Student: The target is a Knr4/Smi1-like domain-containing protein, with this sequence: MRLTLEESEQALSVQELNEFQEKFNVQLPTAFREFYLKHNGGDLSERCSENEFLLGGFTPIKYGNAPIEVVYRDLVDDIPSLKGMIPFAYDQGGNSFLLSLKEDDFENIYLYLMDEEDLAFVCESFEEFLAELTSQ

The starting minibinder is: RLTIRREGDRDELVLEYRGYRITIRRSGGRYRVLVEPLPEAIAADPSPAGERRRLSRATLIILRIRNEIRKFRRANPDSGDFTITVDV

Predicted structure:
């Protein structure tokens, strides 16, 4: 299955993505960089709404009303233990998918479940996350 | 704590736990987990806030079961059966 995203924001240059990466002082995973260079955020179409993660969409970098930079700041301000985790996507209930940049679980994907106040492991990498979405 | 035991050739395991129906299906060597609230759980709190809480709870159960199956199969790669304990 091919991902179809709607309402992507302005495309990122490599330089803009590098600037984002520098804010975290770490090399972002290759699959994450390649994805965001192709699609700067966007909502999943109705055709894709039955994906296994109940994914609503991807949060853009730099552009739009609520880019990752803003979402991250607000999230960490409320929940400091999530520092170092990028809120790159959201489910249909508004919960945040997080990519860990921490040393001991680098690249692991979690879902922060607000109503449970709990962080649930999803998969080991962004590449695996995309593969799960497209395998159906 | 929930303990789930899957044995035999059946492609589907169905159980009920604290107001949810949990279905675990085996297809093509992979396991898929579906969790849905039972009618009585919905009736007890049909408000929009109740629906959000049930969706979040179902999602937590799904991810926790998925992860425990993944860990069990990694430790037991030749087994078609599993026994897992899930903290939910």
């Amino acid at each position: 299955m091919r991902l179809t995203l709607e309402e992507s924001e302005q495309a990122l240059s490599v330089q803009e993505l590098n600037e984002f990466q520098e804010k975290f002082n770490v090399q972002l995973p290759t699959a994450f960089r390649e994805f965001y260079l192709k699609h700067n955020g966007g909502d999943l179409s109705e055709r894709c709404s039955e994906n296994e993660f109940l994914l609503g969409g991807f949060t853009p970098i730099k552009y739009g009303n609520a880019p990752i930079e803003v979402v991250y700041r607000d999230l960490v301000d409320d929940i400091p233990s999530l520092k170092g985790m990028i809120p790159f996507a959201y489910d249909q209930g508004g919960n945040s998918f997080l990519l860990s940049l921490k040393e001991d679980d680098f690249e692991n994907i979690y879902l922060y479940l607000m109503d449970e106040e709990d962080l649930a492991f999803v998969c080991e990498s962004f590449e695996e996350f995309l593969a799960e979405l497209t395998s159906q | 704590r929930l303990t789930i035991r899957r044995e035999g050739d059946r492609d589907e395991l169905v159980l009920e736990y604290r107001g949810y129906r949990i279905t675990i299906r085996r297809s093509g060597g992979r396991y898929r987990v579906l969790v849905e609230p039972l009618p009585e759980a919905i009736a007890a709190d049909p408000s929009p806030a109740g629906e959000r809480r049930r969706l979040s709870r179902a999602t937590l159960i799904i991810l926790r079961i998925r992860n425990e199956i993944r860990k069990f199969r990694r430790a037991n790669p030749d087994s078609g059966d599993f026994t897992i304990t899930v903290d939910v």

Tutor: All the structures here are models, and every effect on binding is a prediction made by scoring them, not a measurement.

Student: What does R57F do to the binder?

Tutor: It is predicted to bind much more weakly. Arg57, on the binder's second helix, forms a salt bridge with target Glu116. Phenylalanine cannot pair with that charge, and the candidate finds no reliable placement on the target. The starting design remains the running best.

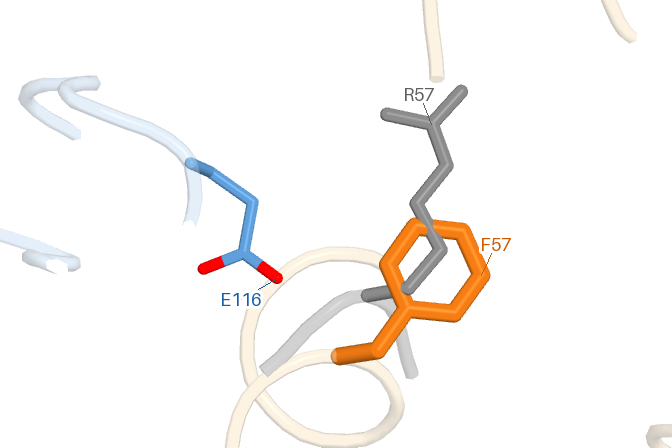
R57F beside target Glu116, with the old side chain gray, the new one orange and target residues blue. Here and below, any dashes link polar atoms that lie close in one sampled model; a bond that most other predictions lack is treated as absent in the text.

Student: What about L63I, on the same helix?

Tutor: The prediction is tighter binding, making this the running best. Leu63 rests against target Leu111, Ala120 and Val122, whereas isoleucine meets Phe53 and Val122. Nearby, binder Ser56 reaches target Gly93, and binder Thr59 leaves target Leu113 to hydrogen-bond with Asp91. Branching closer to the backbone may seat the helix better while keeping this position hydrophobic.

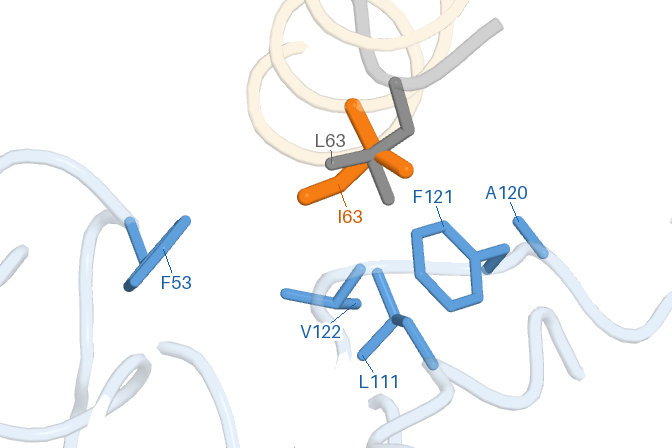
L63I among target Phe53, Leu111, Ala120, Phe121 and Val122.

Student: And V33R, on the binder's fourth strand?

Tutor: That candidate is expected to bind far more weakly, so valine stays. Val33 only grazes target Glu52, while arginine forms a salt bridge with it. However, binder Arg66 loses Glu52 and pairs with target Glu128, and the contacts of binder Leu60 and Ile63 change too. The new arginine may be taking an existing partner away.

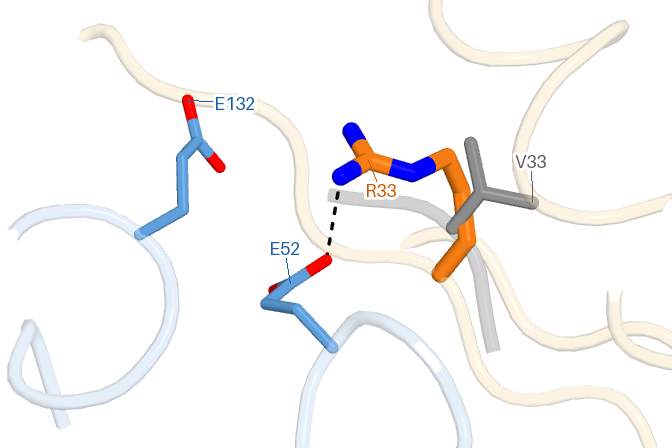
V33R with target Glu52 and Glu132.

Student: How do R52K and L60R fare together on the second helix?

Tutor: They give weaker predicted binding and are dropped. The binder sits differently: position 52 goes from brushing target Gly93 to touching Phe121 and pairing with Glu124. Position 60 leaves target Leu113 and Glu116 for salt bridges with Glu52 and Glu132. Neither swap can be blamed alone.

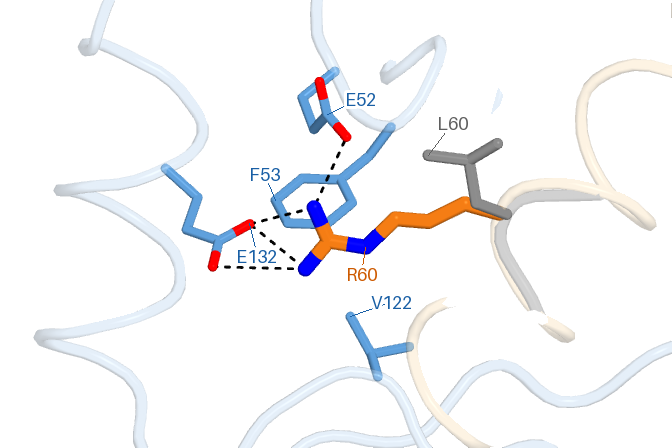
L60R near target Glu52, Phe53, Val122 and Glu132, with the old binder overlaid on the new pose.

Student: Suppose L60R comes with R6Y instead.

Tutor: This pair is predicted to bind more tightly, and both enter the running best. Arg60 keeps leucine's contacts with target Leu113 and Glu116 and adds a salt bridge to Glu116, although binder Ile63 loses target Phe53. Position 6, on the first strand, has no lasting target contact with either residue. The bridge is a plausible help, but the credit cannot be divided.

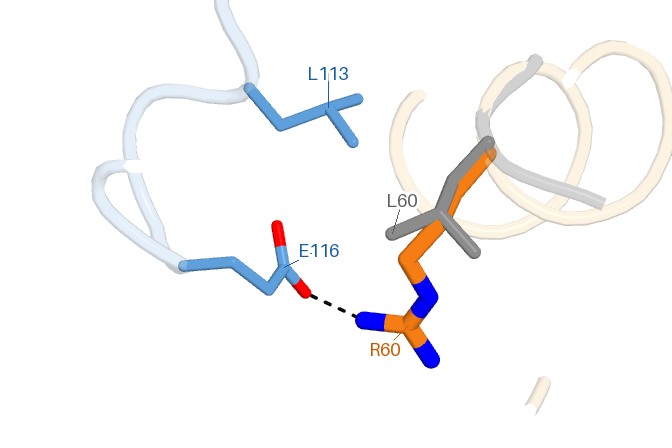
L60R beside target Leu113 and Glu116.

Student: What happens with R32V and N67Y?

Tutor: Predicted binding becomes much weaker, and neither is kept. On the fourth strand, Arg32 pairs with target Glu52 and hydrogen-bonds to Ser135; on the second helix, Asn67 hydrogen-bonds to the backbone of target Phe121. Those polar links vanish as the binder repositions, putting Val32 against target Glu116 and Tyr67 against Leu54. Either swap could contribute.

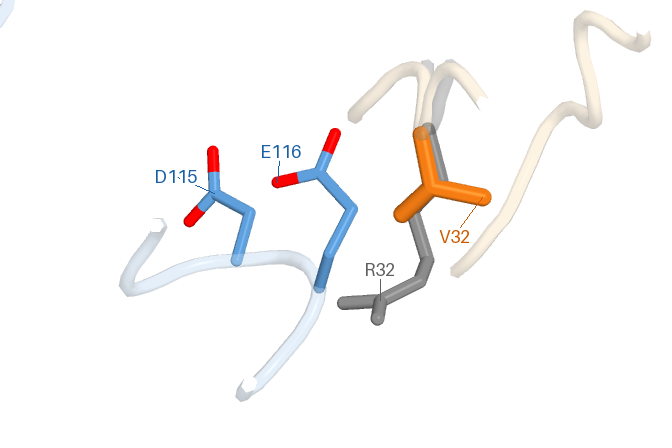
R32V near target Asp115 and Glu116, with the old binder overlaid on the new pose.

Student: And R66M, on the second helix?

Tutor: The candidate is predicted to bind far more weakly and is set aside. Arg66 forms salt bridges with target Glu52 and Glu132, lies against Phe53 and hydrogen-bonds to the Val122 backbone. Methionine holds no consistent contact, and binder Arg70 loses its hold on target Phe121. A long side chain apparently falls short here without arginine's charged, hydrogen-bonding tip.

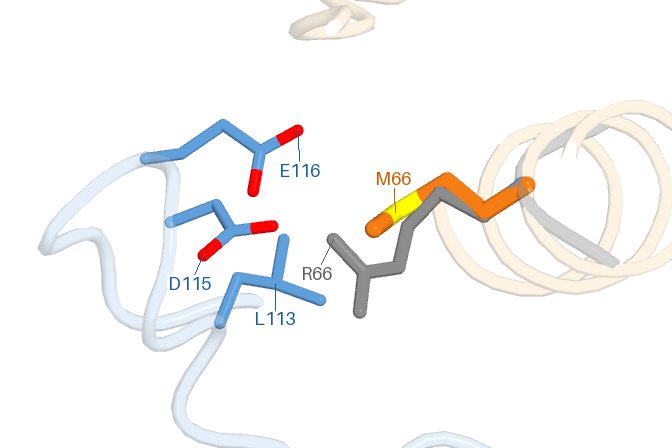
R66M with target Leu113, Asp115 and Glu116, the old binder overlaid on the new pose.

Student: What does R60K give?

Tutor: Weaker predicted binding, so Arg60 stays. Where arginine touches target Leu113 and pairs with Glu116, lysine pairs with Glu52 and Glu132 in a different binding arrangement. Positive charge alone evidently does not preserve the modelled fit.

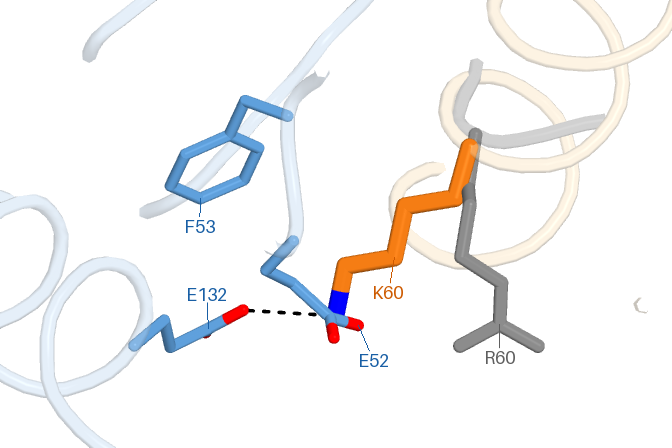
R60K near target Glu52, Phe53 and Glu132, with the old binder overlaid on the new pose.

Student: How about S56D, on that helix too?

Tutor: It is expected to bind much more weakly and is not kept. Ser56 nestles against target Gly93 and hydrogen-bonds to Asn95. Aspartate retains the hydrogen bond but brings negative charge close to target Asp91 and Asp115. Repulsion is the likely cost, and binder Thr59 and Arg60 also lose contact with target Leu111 and Leu113, respectively.

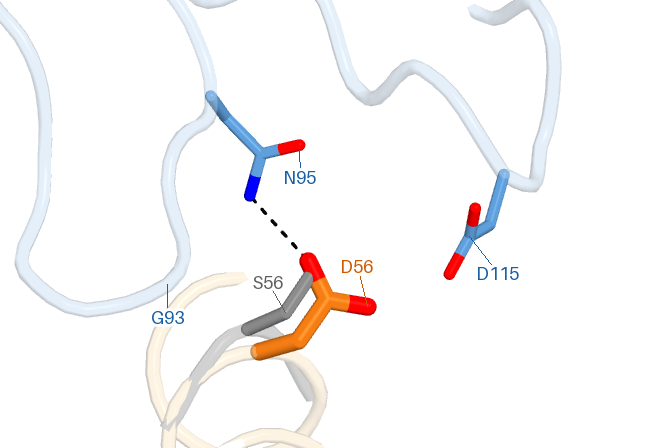
S56D beside target Gly93, Asn95 and Asp115.

Student: And T59S, a turn further along?

Tutor: With serine the design is predicted to bind more tightly, and it becomes the running best. Thr59 hydrogen-bonds to target Asp91 and presses against Asp91 and Leu111. Serine keeps only the hydrogen bond. The hydroxyl seems to be the useful part, and shedding the methyl group may ease a tight fit.

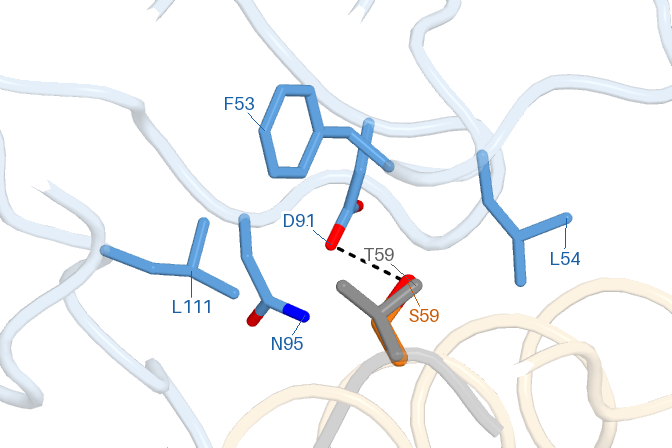
T59S among target Phe53, Leu54, Asp91, Asn95 and Leu111.

Student: What if S56D is combined with R60I?

Tutor: The models predict far weaker binding, and both are dropped. Asp56 again keeps the bond to target Asn95 while sitting near negative Asp115. Ile60 touches target Leu113 and Glu116 but gives up the salt bridge, and binder Arg64 picks up Glu116. Since S56D already does badly alone, this says little about isoleucine.

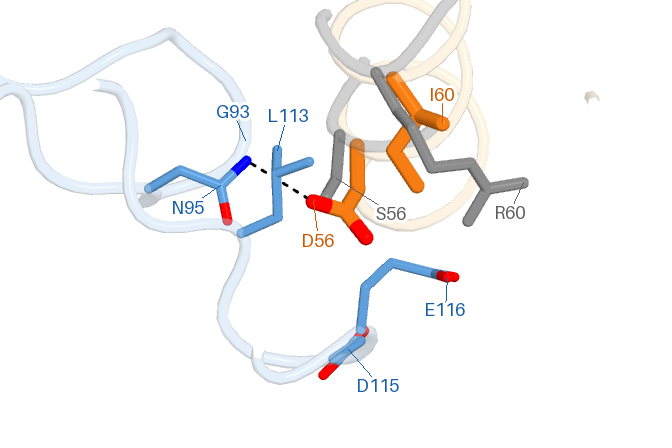
S56D and R60I with target Gly93, Asn95, Leu113, Asp115 and Glu116.

Student: What does R32K do on the fourth strand?

Tutor: Predicted binding stays about the same, as does the running best. Arginine's salt bridge with target Glu52 gives way to lysine lying against Glu52 and Gln136 and hydrogen-bonding to the Ser135 backbone. The exchange looks roughly even.

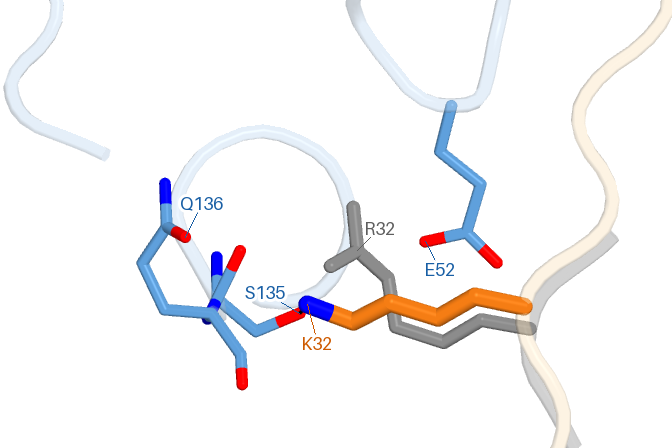
R32K beside target Glu52, Ser135 and Gln136.

Student: And R32N?

Tutor: That is predicted to bind about as tightly as the running best, which keeps Arg32. Asparagine touches target Glu52 without a salt bridge, suggesting that the charge here adds little.

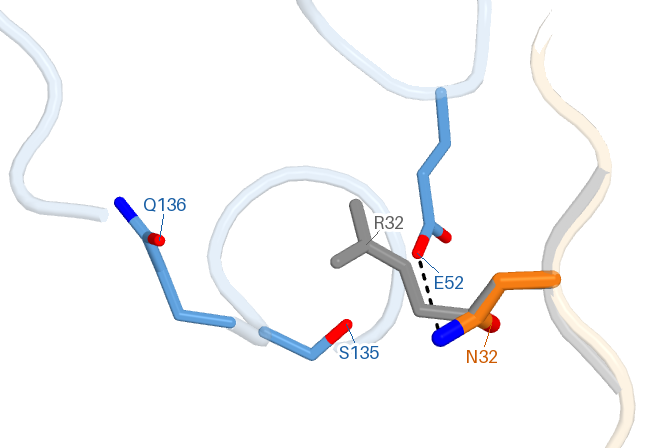
R32N beside target Glu52, Ser135 and Gln136.

Student: What about L55I with I63H, both on the second helix?

Tutor: Together they are predicted to bind much more weakly, so neither carries forward. Position 55 keeps target Gln92 and adds Gly93. Position 63 keeps target Val122 and trades Ala120 for Phe53. Meanwhile, binder Asn67 loses its bond to the target's Phe121 backbone, and binder Arg70 switches from target Glu124 to Glu128. A polar ring may suit this hydrophobic patch poorly, though the swaps are not separated.

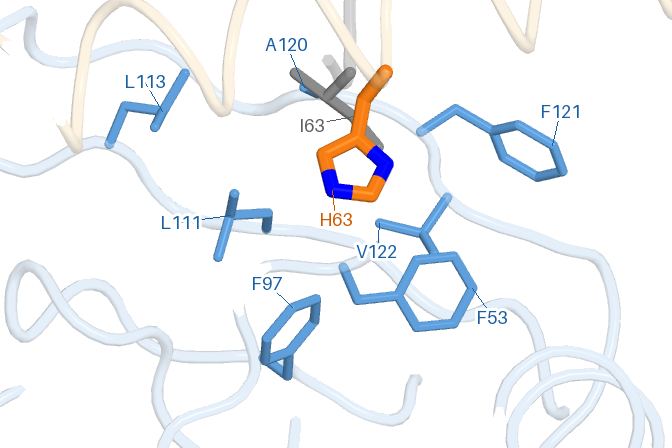
I63H among target Phe53, Phe97, Leu111, Leu113, Ala120, Phe121 and Val122.

Student: How does G8A, in a binder loop, fare?

Tutor: Binding is predicted to be essentially unchanged, and glycine stays. Neither residue holds a contact with the target. Binder Arg32 newly touches target Gln136, to no evident benefit.

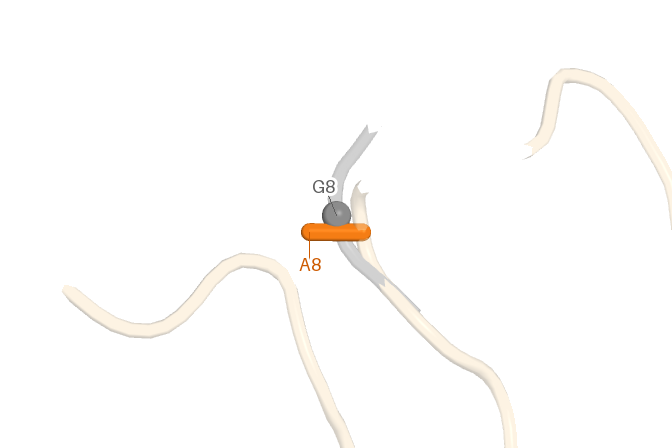
G8A, with no target residue close enough to be drawn.

Student: And R60S?

Tutor: This candidate is predicted to bind more tightly and takes over as the running best. Like arginine, serine touches target Leu113, but it reaches Glu116 through a hydrogen bond. Binder Arg64 now supplies a salt bridge to Glu116. The smaller residue may leave room for that neighbour while making a polar link of its own.

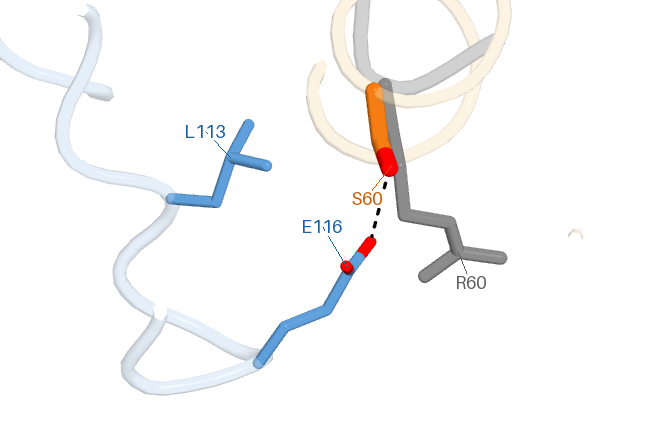
R60S beside target Leu113 and Glu116.

Student: What comes of R52Y with S59Y?

Tutor: Far weaker predicted binding, with no dependable model of the complex, so both are discarded. Arg52 lies against target Gly93, hydrogen-bonds to its backbone and pairs with Asp115, while Ser59 hydrogen-bonds to target Asp91. Tyrosines remove the charge at one site and may crowd the other, but their effects cannot be told apart.

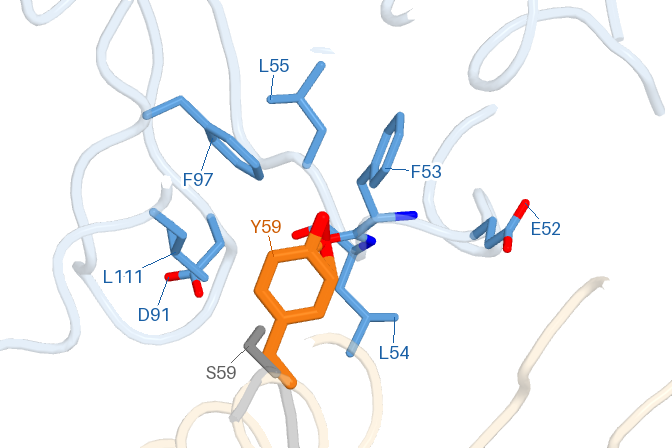
S59Y among target Glu52, Phe53, Leu54, Leu55, Asp91, Phe97 and Leu111.

Student: What does R32S do?

Tutor: It leaves predicted binding much as it is, and the running best stands. Arg32 now simply rests against target Glu52, and serine only skims Glu52 and Gln136. Binder Arg30 also loses its bridge to Glu52 without a clear penalty, so this edge seems forgiving.

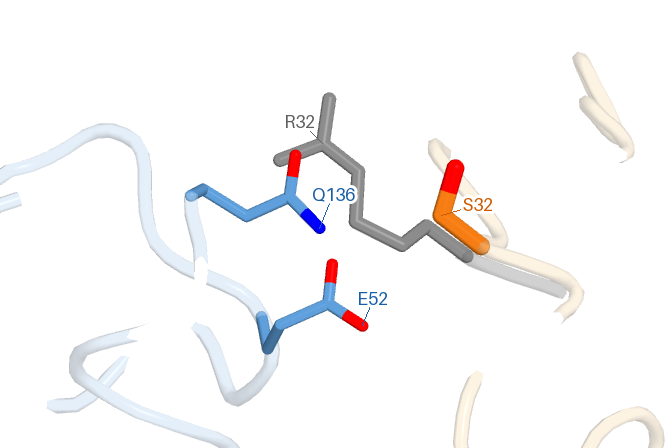
R32S beside target Glu52 and Gln136.

Student: And A58S, on the second helix?

Tutor: No real change in binding is predicted, so alanine stays. Both small side chains merely brush target Leu54, and the hydroxyl gains no partner on the target. Again, binder Arg30 lets go of target Glu52 at little apparent cost.

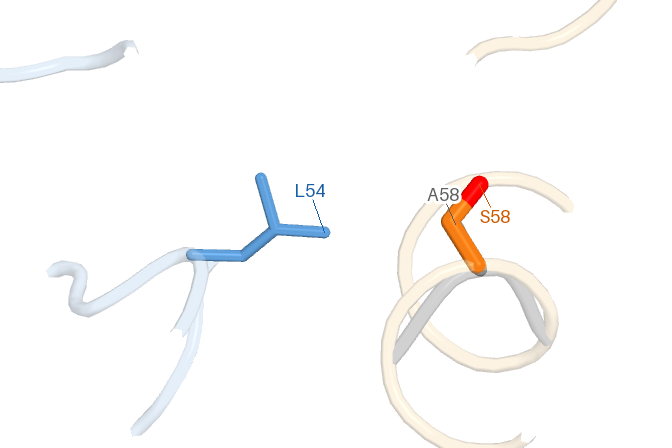
A58S beside target Leu54.

Student: Which design is best overall?

Tutor: The one carrying R6Y, T59S, L60S and L63I. It is predicted to bind far more tightly than the start, and its interface is modelled with confidence.

Its sequence is: RLTIRYEGDRDELVLEYRGYRITIRRSGGRYRVLVEPLPEAIAADPSPAGERRRLSRASSIIIRIRNEIRKFRRANPDSGDFTITVDV

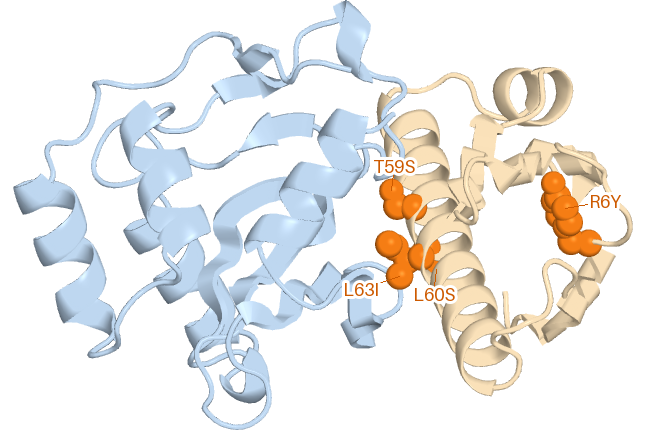
The whole final complex, with the target pale blue, the binder pale orange and side chains that differ from the start as orange spheres.

Student: So what does this target want from a binder?

Tutor: The predictions favor a helix that covers a hydrophobic patch and meets the surrounding acids with arginines. At the centre, binder position 63 favors isoleucine, ending up against target Leu111 and Val122, while binder Ile62 touches target Leu54. Positions 56, 59 and 60 do well with serine, hydrogen-bonding to target Asn95, Asp91 and Glu116, respectively.

Binder Arg66 has the clearest support among the charges, linking target Glu52, Glu132, Phe53 and the Val122 backbone. Arg57 also looks worth keeping, although it has no evident contact in the final model. Further links, not tested singly, run from binder Arg52 to target Asp115, Arg64 to Glu116 and Asp118, Asn67 to the Phe121 backbone, and Arg70 to Glu124. Position 32 tolerates several polar residues.

The predictions argue against negative charge at 56, hydrophobic replacements for Arg57 or Arg66, and an arginine at 33 that may compete for target Glu52. Less certainly, they disfavor a bulky ring at 59 or histidine at 63. Even an added salt bridge can accompany weaker predicted binding when the contacts around it shift.